Biochemist: The target is an RNA-binding protein from Natrialbaceae, possibly just one domain of it, and the binder is a nanobody.

Target sequence: MRSLAVSPDDVVNAYIYTQENPGEAVLRVTPPFHGRMRARLHVYRVDDTHMTGALHIRPAELIADDVVDAYPRLEDTVETSVDETDTERLRERHADSHEQWRESAMTAIVETITLETPAGPQQVSIKRLG

Starting nanobody: QVQLVESGGGLVQPGGSLRLSCAASGFTLEDSAQYWVRQAPGKGPEWLSHMGLDSSPIKYTDSVKGRFTISRDNAKNTLYLQMNSLKPDDTAVYYCVAFDTIGNPAFYWGQGTQVTVSS

Structure prediction before any mutation:
Amino acid sequence: MRSLAVSPDDVVNAYIYTQENPGEAVLRVTPPFHGRMRARLHVYRVDDTHMTGALHIRPAELIADDVVDAYPRLEDTVETSVDETDTERLRERHADSHEQWRESAMTAIVETITLETPAGPQQVSIKRLG
Amino acid sequence: QVQLVESGGGLVQPGGSLRLSCAASGFTLEDSAQYWVRQAPGKGPEWLSHMGLDSSPIKYTDSVKGRFTISRDNAKNTLYLQMNSLKPDDTAVYYCVAFDTIGNPAFYWGQGTQVTVSS
Repeated sequence: MRSLAVSPDDVVNAYIYTQENPGEAVLRVTPPFHGRMRARLHVYRVDDTHMTGALHIRPAELIADDVVDAYPRLEDTVETSVDETDTERLRERHADSHEQWRESAMTAIVETITLETPAGPQQVSIKRLG
Repeated sequence: QVQLVESGGGLVQPGGSLRLSCAASGFTLEDSAQYWVRQAPGKGPEWLSHMGLDSSPIKYTDSVKGRFTISRDNAKNTLYLQMNSLKPDDTAVYYCVAFDTIGNPAFYWGQGTQVTVSS
């Protein structure tokens, strides 16, 4: 595998999902593996990789680290708004921060990753779909 | 149109119980993450509880842990907050919040319901 095509929406939505529902969304690649593959958003309850041989890629690995670190969690917005007495302003602040973060993440997909494969580590180019 | 409508608030004595409901329309709660947030008069907001898809994981802030229980009835598309052993400090407007992860990813807030705990 030399390149991996991803939808930025899939990557960003998978990341948001993991922040709101930890450990249950990935980008998934299924065998047989070729030089040019596509990873797709995969939400799961039972990990079936031992049966299918699929590779799971954490969405955090596909987004620039500084953008990942800046995700606006609702808990954090509420905790930093202790002086805010107007709930409508709290809602607007969080919605604005989340939308701004999403726009930033859509443009911050990394250009390469290192995948751990049965044949050992492989450096893979990321191709943005759409 | 996406809507969250809270109900079940009211006046209750200390030590009493209330069950808040949050009915959702325009999207499916089963496909979303849910929260409860409250705001007491003249104070900052307080995050109370978070429930992910399939009711797991569930988190509570320390001040309500063991007294409040978040739950969801998927057939009724309704979120609940069971509040037991209520204290005067629990007096607040309670808001349900949902994040729709499958449709158009966005946070939705209800209008709030008043809970008053007083002798």

Where do they meet?

Structural biologist: On a mostly helical surface. One part runs from target Asn13 to Pro22, with Arg45 nearby, and the other from Tyr71 to Arg102. The nanobody's CDRs gather around target Tyr17, Glu20, Leu74 and His98, while its framework covers Val78 and the stretch from Ser81 to Arg91. Numbering is sequential along each chain, not an antibody scheme. All structures and effects here come from computer prediction, with nothing measured at the bench.

Biochemist: With the starting nanobody as the reference, what do its replacements Ala33Ile, Leu53Tyr and Lys59Pro do?

Structural biologist: They are predicted to diminish binding. In the reference, Ala33 grazes target Glu20 and Asn21, Leu53 rests on target Tyr17 and Asn21, and Lys59 lies near the like-charged target Arg73. The mutant has no reliable pose, so crowding by the larger side chains or backbone strain from proline are only guesses.

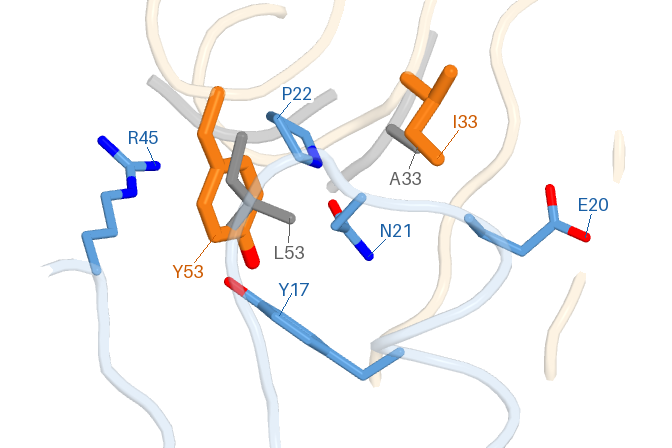
Binder Leu53Tyr and Ala33Ile near target Tyr17, Glu20 and Asn21, with old side chains gray, new ones orange and target residues blue. Only one of the repeated predictions is pictured each time, with dashes for its possible hydrogen bonds; the text follows the consensus of the predictions, so the two can differ.

Biochemist: What about Tyr35Trp, Pro57Leu and Pro105Ala?

Structural biologist: This set, too, is predicted to diminish binding. Binder Tyr35 hydrogen-bonds to target Glu20 and leans on Leu74, while the prolines only brush the target, Pro57 at Pro22 and Pro105 at Asn13 and Arg102. The mutant cannot be placed with confidence, and no replacement can be singled out.

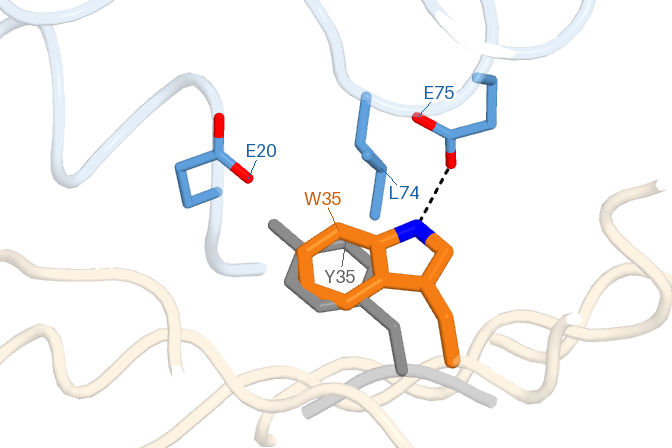
Binder Tyr35Trp with target Glu20, Leu74 and Glu75.

Biochemist: And Phe107Tyr alone?

Structural biologist: Predicted binding is about the same, so the reference stays. Binder Phe107 lies against target Glu20, His94 and His98. Tyrosine hydrogen-bonds to Glu20 and His94 and packs against Leu74 and His94, while binder Gln39 loses touch with target Thr85. The new bonds may merely offset the lost packing and the cost of taking a hydroxyl out of water.

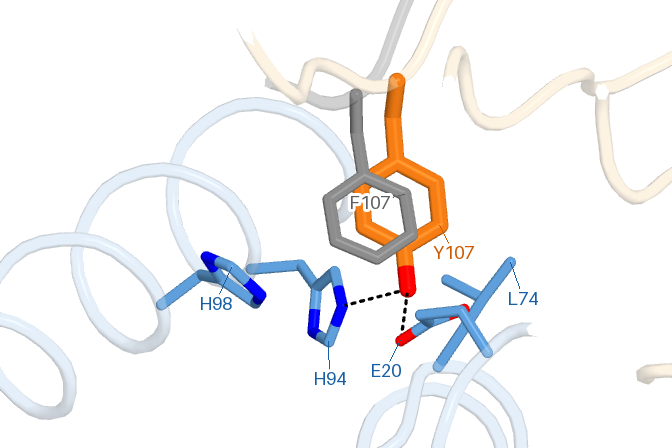
Binder Phe107Tyr among target Glu20, Leu74, His94 and His98.

Biochemist: Suppose Phe99Pro comes with Phe107Leu?

Structural biologist: The pair is predicted to diminish binding. It removes two CDR3 rings, including Phe99, which contacts target Ile16, Glu20 and His98. No dependable pose emerges, but smaller side chains may cover this patch poorly, and proline could reshape the loop.

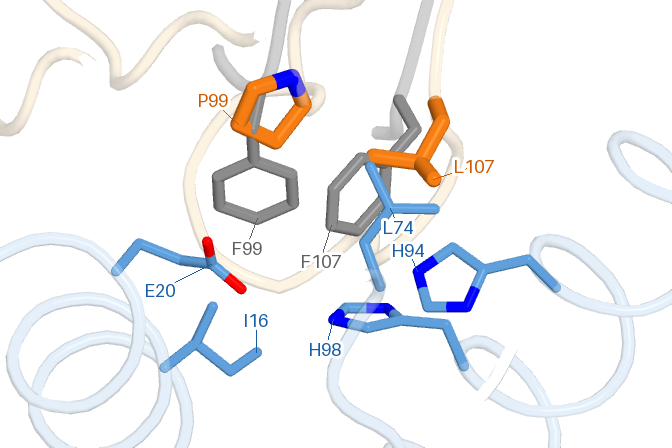
Binder Phe107Leu and Phe99Pro, overlaid on the reference pose, near target Ile16, Glu20, His94 and His98.

Biochemist: How about Phe99Met with Pro105Ala?

Structural biologist: Predicted binding hardly moves, and the reference is kept. Binder Met99 reaches the same target residues as phenylalanine, so an aromatic ring seems optional there. Ala105 skims target Ile16 and His98 instead of Asn13 and Arg102. Binder Gln39 loses its hydrogen bond to the target Glu84 backbone and its packing on Thr85.

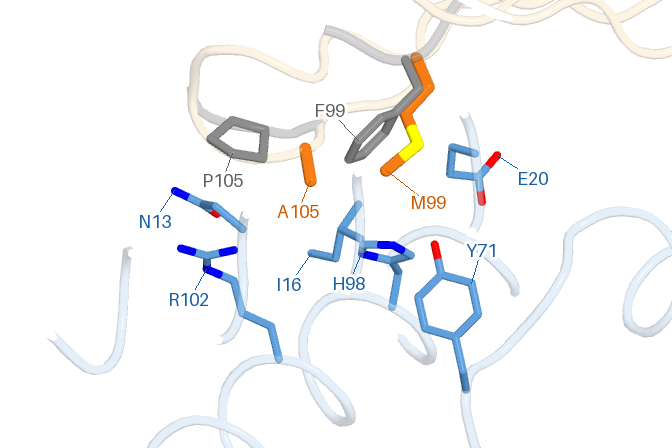
Binder Phe99Met and Pro105Ala near target Asn13, Ile16, Glu20 and His98.

Biochemist: What does Phe99Lys do?

Structural biologist: It is predicted to diminish binding, and its pose is uncertain. Lysine might seem a natural partner for target Glu20, but this position also faces Ile16 and His98. Since methionine is tolerated, the likely problem is a charge in a partly buried space.

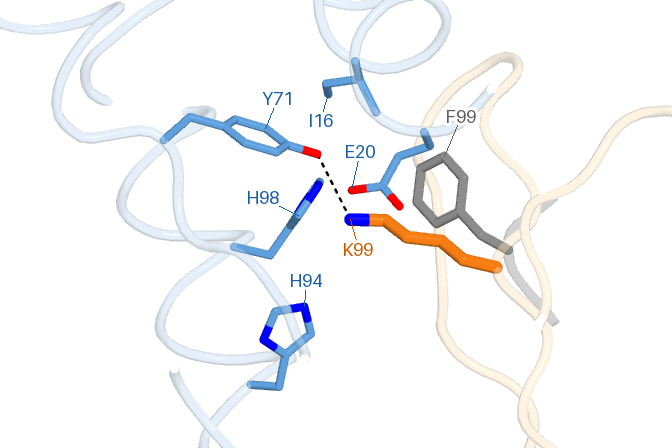
Binder Phe99Lys beside target Ile16, Glu20 and His98.

Biochemist: And Val97Thr with Thr101Pro?

Structural biologist: Together they are predicted to diminish binding. Binder Val97 touches target Leu74, and Thr101 touches target Tyr17. A hydroxyl beside leucine could be costly, as could a proline restricting CDR3, but without a credible pose neither explanation is secure.

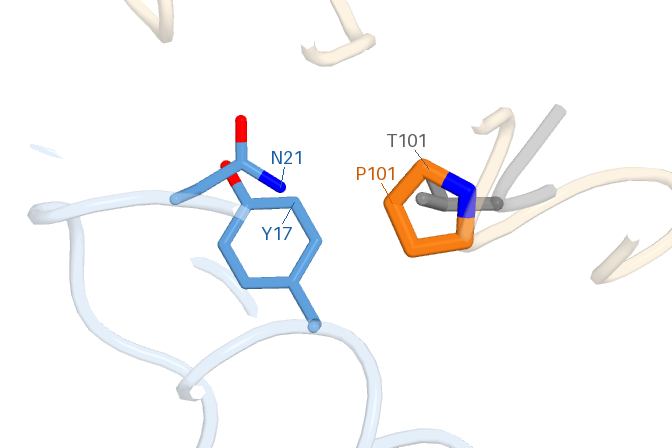
Binder Thr101Pro near target Tyr17 and Asn21.

Biochemist: What happens with Asp54Gln and Phe107Gln?

Structural biologist: That mutant is predicted to diminish binding. Binder Asp54 is only in marginal contact with target Arg45, whereas Phe107 lies against both target histidines. I suspect the loss of the ring, though there is no trustworthy pose and the lost negative charge could matter too.

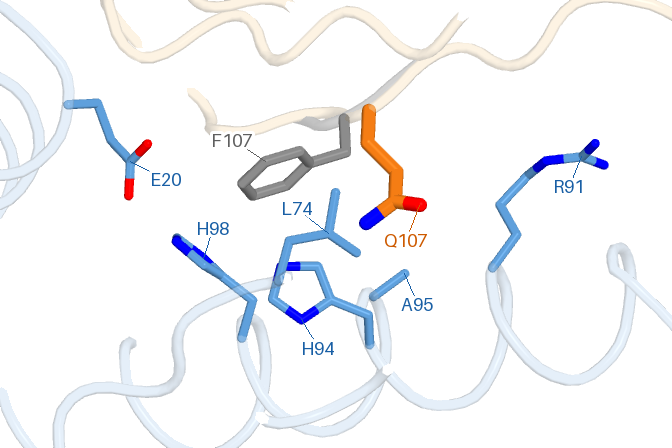
Binder Phe107Gln with target Glu20, Leu74, His94 and His98.

Biochemist: And Tyr35Leu with Pro105Ala?

Structural biologist: These are predicted to diminish binding, and the complex is poorly defined. Ala105 is tolerated alongside Met99, which points tentatively to position 35. Leucine could still offer target Leu74 a nonpolar surface, but it cannot make tyrosine's hydrogen bond to Glu20.

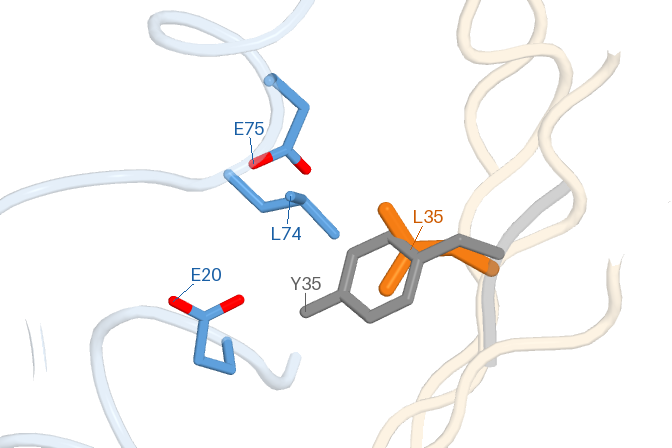
Binder Tyr35Leu facing target Glu20, Leu74 and Glu75.

Biochemist: What about Pro57Trp?

Structural biologist: It is predicted to boost binding, and this mutant becomes the reference. Binder Pro57 scarcely reaches target Pro22, whereas tryptophan packs against it. Aromatic faces stack well on proline rings, which plausibly explains the gain from this single replacement.

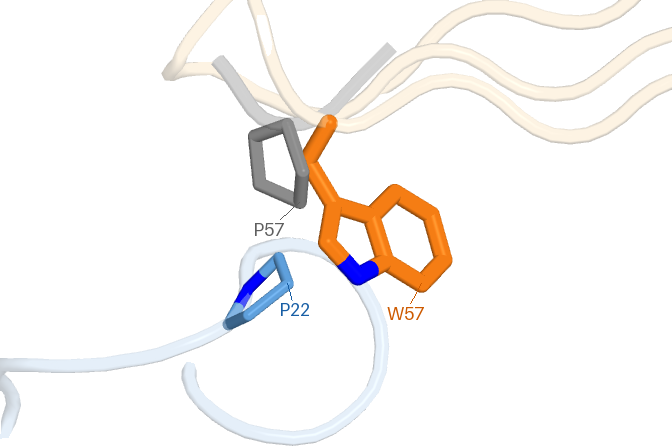
Binder Pro57Trp beside target Pro22.

Biochemist: With Trp57 in place, how does Phe99Arg fare?

Structural biologist: It is predicted to diminish binding sharply. No convincing pose replaces the one with phenylalanine against target Ile16, Glu20 and His98. As with lysine, the nearby glutamate apparently cannot compensate for a positive charge in this space.

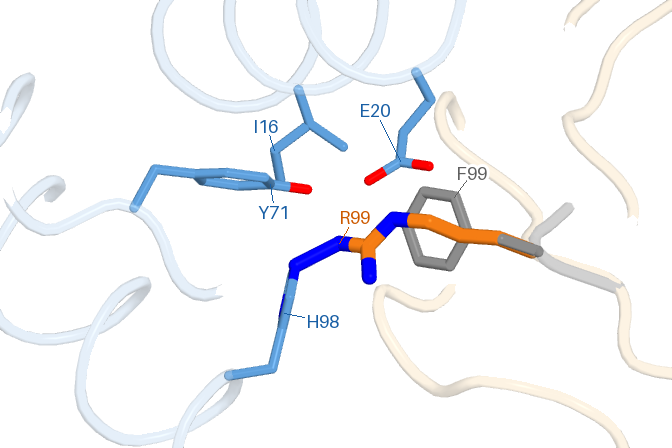
Binder Phe99Arg near target Ile16, Glu20 and His98.

Biochemist: And Tyr35Arg, Leu53Lys and Lys59Ser?

Structural biologist: The trio is predicted to diminish binding greatly. In this reference, binder Lys59 forms a salt bridge with target Glu75, which serine cannot make. Arg35 would put a charge beside target Leu74, and Lys53 another near target Arg45. Any of these could hurt, and the pose is too uncertain to say which.

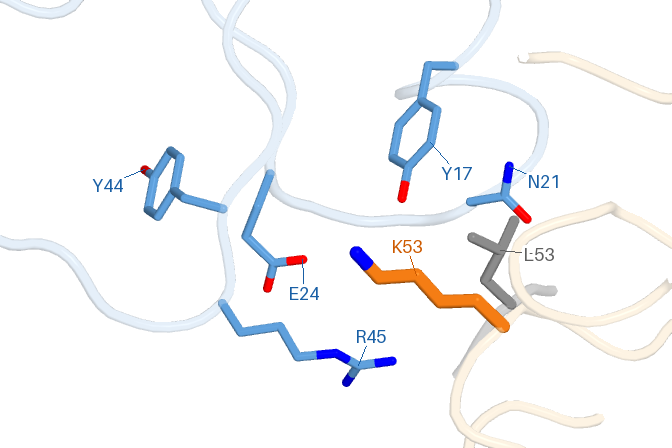
Binder Leu53Lys, overlaid on the reference pose, near target Tyr17, Asn21 and Arg45.

Biochemist: What do Tyr35Trp, Leu53Asp and Phe107Trp do together?

Structural biologist: They are predicted to boost binding strongly, giving a new reference. Binder Trp35 trades tyrosine's hydrogen bond to target Glu20 for one to Glu75, and packs against Glu20 and Leu74. Asp53 keeps leucine's contacts with target Tyr17 and Asn21, adding a hydrogen bond to Tyr17 and a salt bridge with Arg45. Trp107 retains both target histidines and reaches Leu74.

Elsewhere, binder Trp47 and His50 gain hydrogen bonds to target Glu79 and Glu75, respectively, while Ala33, Phe99 and Thr101 lose some packing. The credit belongs to the set. Trp35 also appears in an earlier mutant that fares worse, so its company seems to matter.

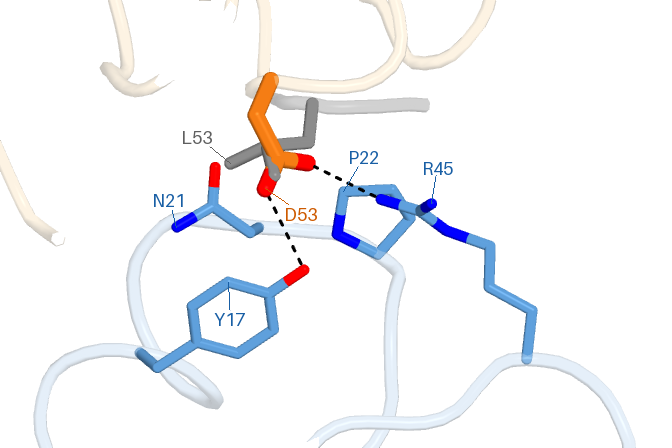
Binder Leu53Asp with target Tyr17, Asn21, Pro22 and Arg45.

Biochemist: From there, what about Asp53Leu, Asp54Met and Trp107Asn?

Structural biologist: This combination is predicted to diminish binding severely. Binder Leu53 gives up the Arg45 salt bridge and the Tyr17 hydrogen bond, and Met54 only skims target Pro22, where aspartate packs. Asn107 hydrogen-bonds to target His94 but loses tryptophan's broad packing. Binder Gln39 and Tyr95 also lose their hydrogen bonds to target Thr87, and a little new packing elsewhere seems not to compensate.

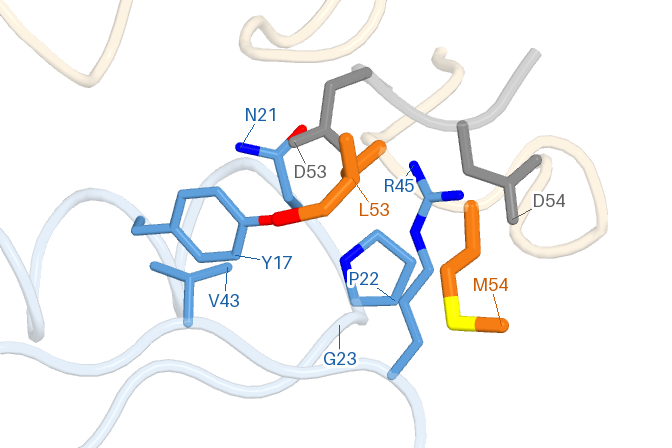
Binder Asp53Leu and Asp54Met near target Tyr17, Asn21, Pro22 and Arg45.

Biochemist: And Gln34Met, Trp35Tyr and Asp53Ser?

Structural biologist: They are predicted to diminish binding by a wide margin. Binder position 34 has no lasting target contact either way. Tyr35 bonds to target Glu20 instead of Glu75, and Ser53 bonds to Asn21 but lets go of Tyr17 and Arg45. Binder Trp47 also loses its hydrogen bond to target Glu79. Trp107 is still present, so it apparently cannot sustain the gain in this setting.

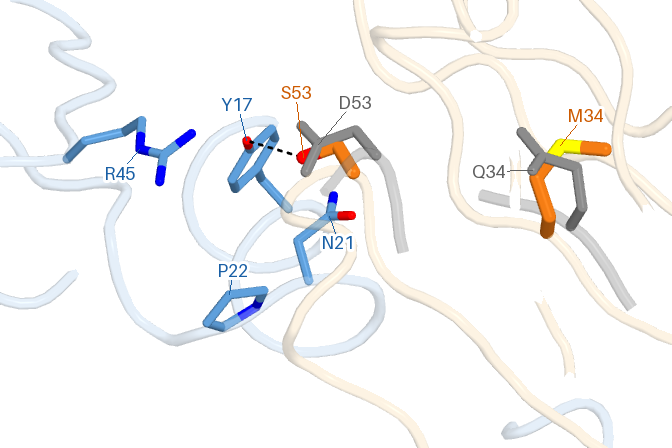
Binder Asp53Ser and Gln34Met, with target Tyr17, Asn21 and Arg45.

Biochemist: How do Ser32Arg, Asp53Ser and Trp107Leu fare?

Structural biologist: They are predicted to diminish binding markedly, leaving no reliable pose. The binder loses the charge that pairs with target Arg45 and the ring that spans Leu74, His94 and His98. It also gains a bulky arginine where Ser32 just brushes target Asn21. Their separate effects cannot be told apart.

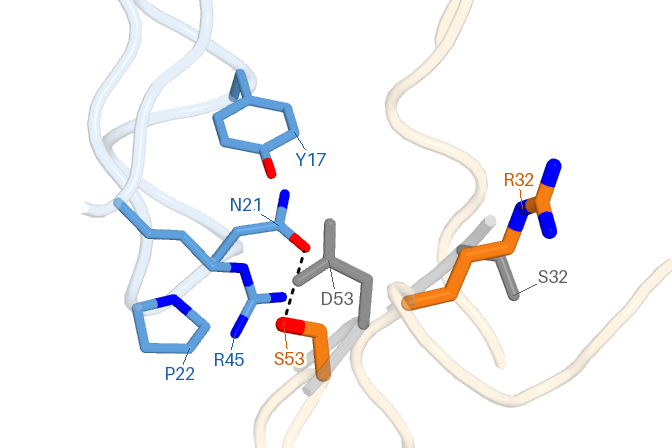
Binder Asp53Ser and Ser32Arg near target Tyr17, Asn21 and Arg45.

Biochemist: What about Phe99Leu with Asp100Glu?

Structural biologist: This pair is predicted to boost binding, and it becomes the reference. Binder Leu99 packs against target Glu20, where Phe99 in the preceding reference touches Ile16 and His98. Neither residue at 100 holds a steady target contact. Further along, binder Thr101 gains a hydrogen bond to target Asn21, while the Gly103 backbone bonds to target Asn13 and Pro105 settles against it. CDR3 may simply seat better, through either replacement or both.

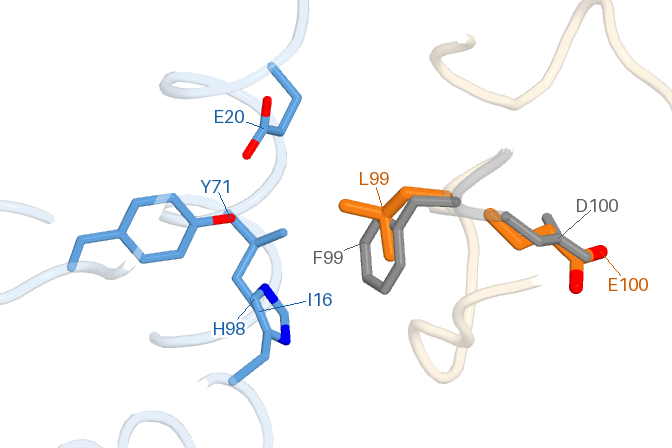
Binder Phe99Leu and Asp100Glu, with target Ile16, Glu20 and His98.

Biochemist: Which design comes out best overall?

Structural biologist: That one, carrying Tyr35Trp, Leu53Asp, Pro57Trp, Phe99Leu, Asp100Glu and Phe107Trp. Its modelled interface is confident, and it is predicted to bind far better than the start.

Final nanobody: QVQLVESGGGLVQPGGSLRLSCAASGFTLEDSAQWWVRQAPGKGPEWLSHMGDDSSWIKYTDSVKGRFTISRDNAKNTLYLQMNSLKPDDTAVYYCVALETIGNPAWYWGQGTQVTVSS

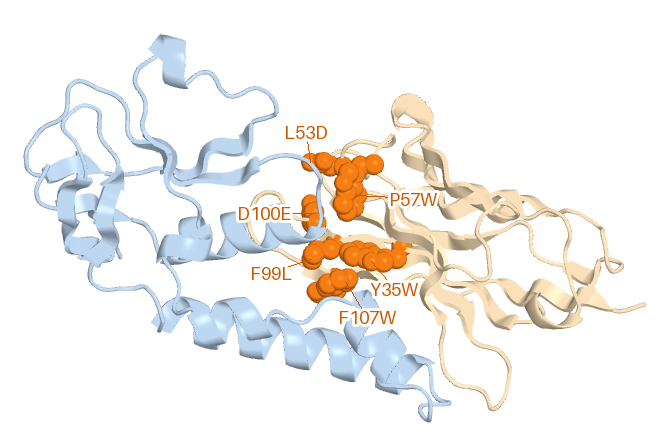
The whole final complex, with the target pale blue, the binder pale orange and side chains that differ from the start as orange spheres.

Biochemist: So what does this target want from a binder?

Structural biologist: The predictions favor large aromatics at binder positions 35 and 107, flanking target Leu74, with Trp35 bonding to Glu75 and Trp107 covering His94 and His98. They favor Asp53 facing target Tyr17 and Arg45, although these three are only supported as a group. Trp57 against target Pro22 is the one gain traced to a single replacement. Position 99 suits an uncharged, nonpolar side chain such as leucine, methionine or phenylalanine.

The binder's framework carries much of the remaining interface, with Pro45, Trp47 and Trp109 packing along the target's helices, and Gln39 and Tyr95 bonding to target Thr87. These go unvaried, so their importance is inferred from contacts.

The predictions argue against a positive charge at 99, despite target Glu20 nearby. More tentatively, since those replacements come in groups, they disfavor losing the ring at 35 or 107, giving up the negative charge at 53, and putting proline at 59, 99 or 101.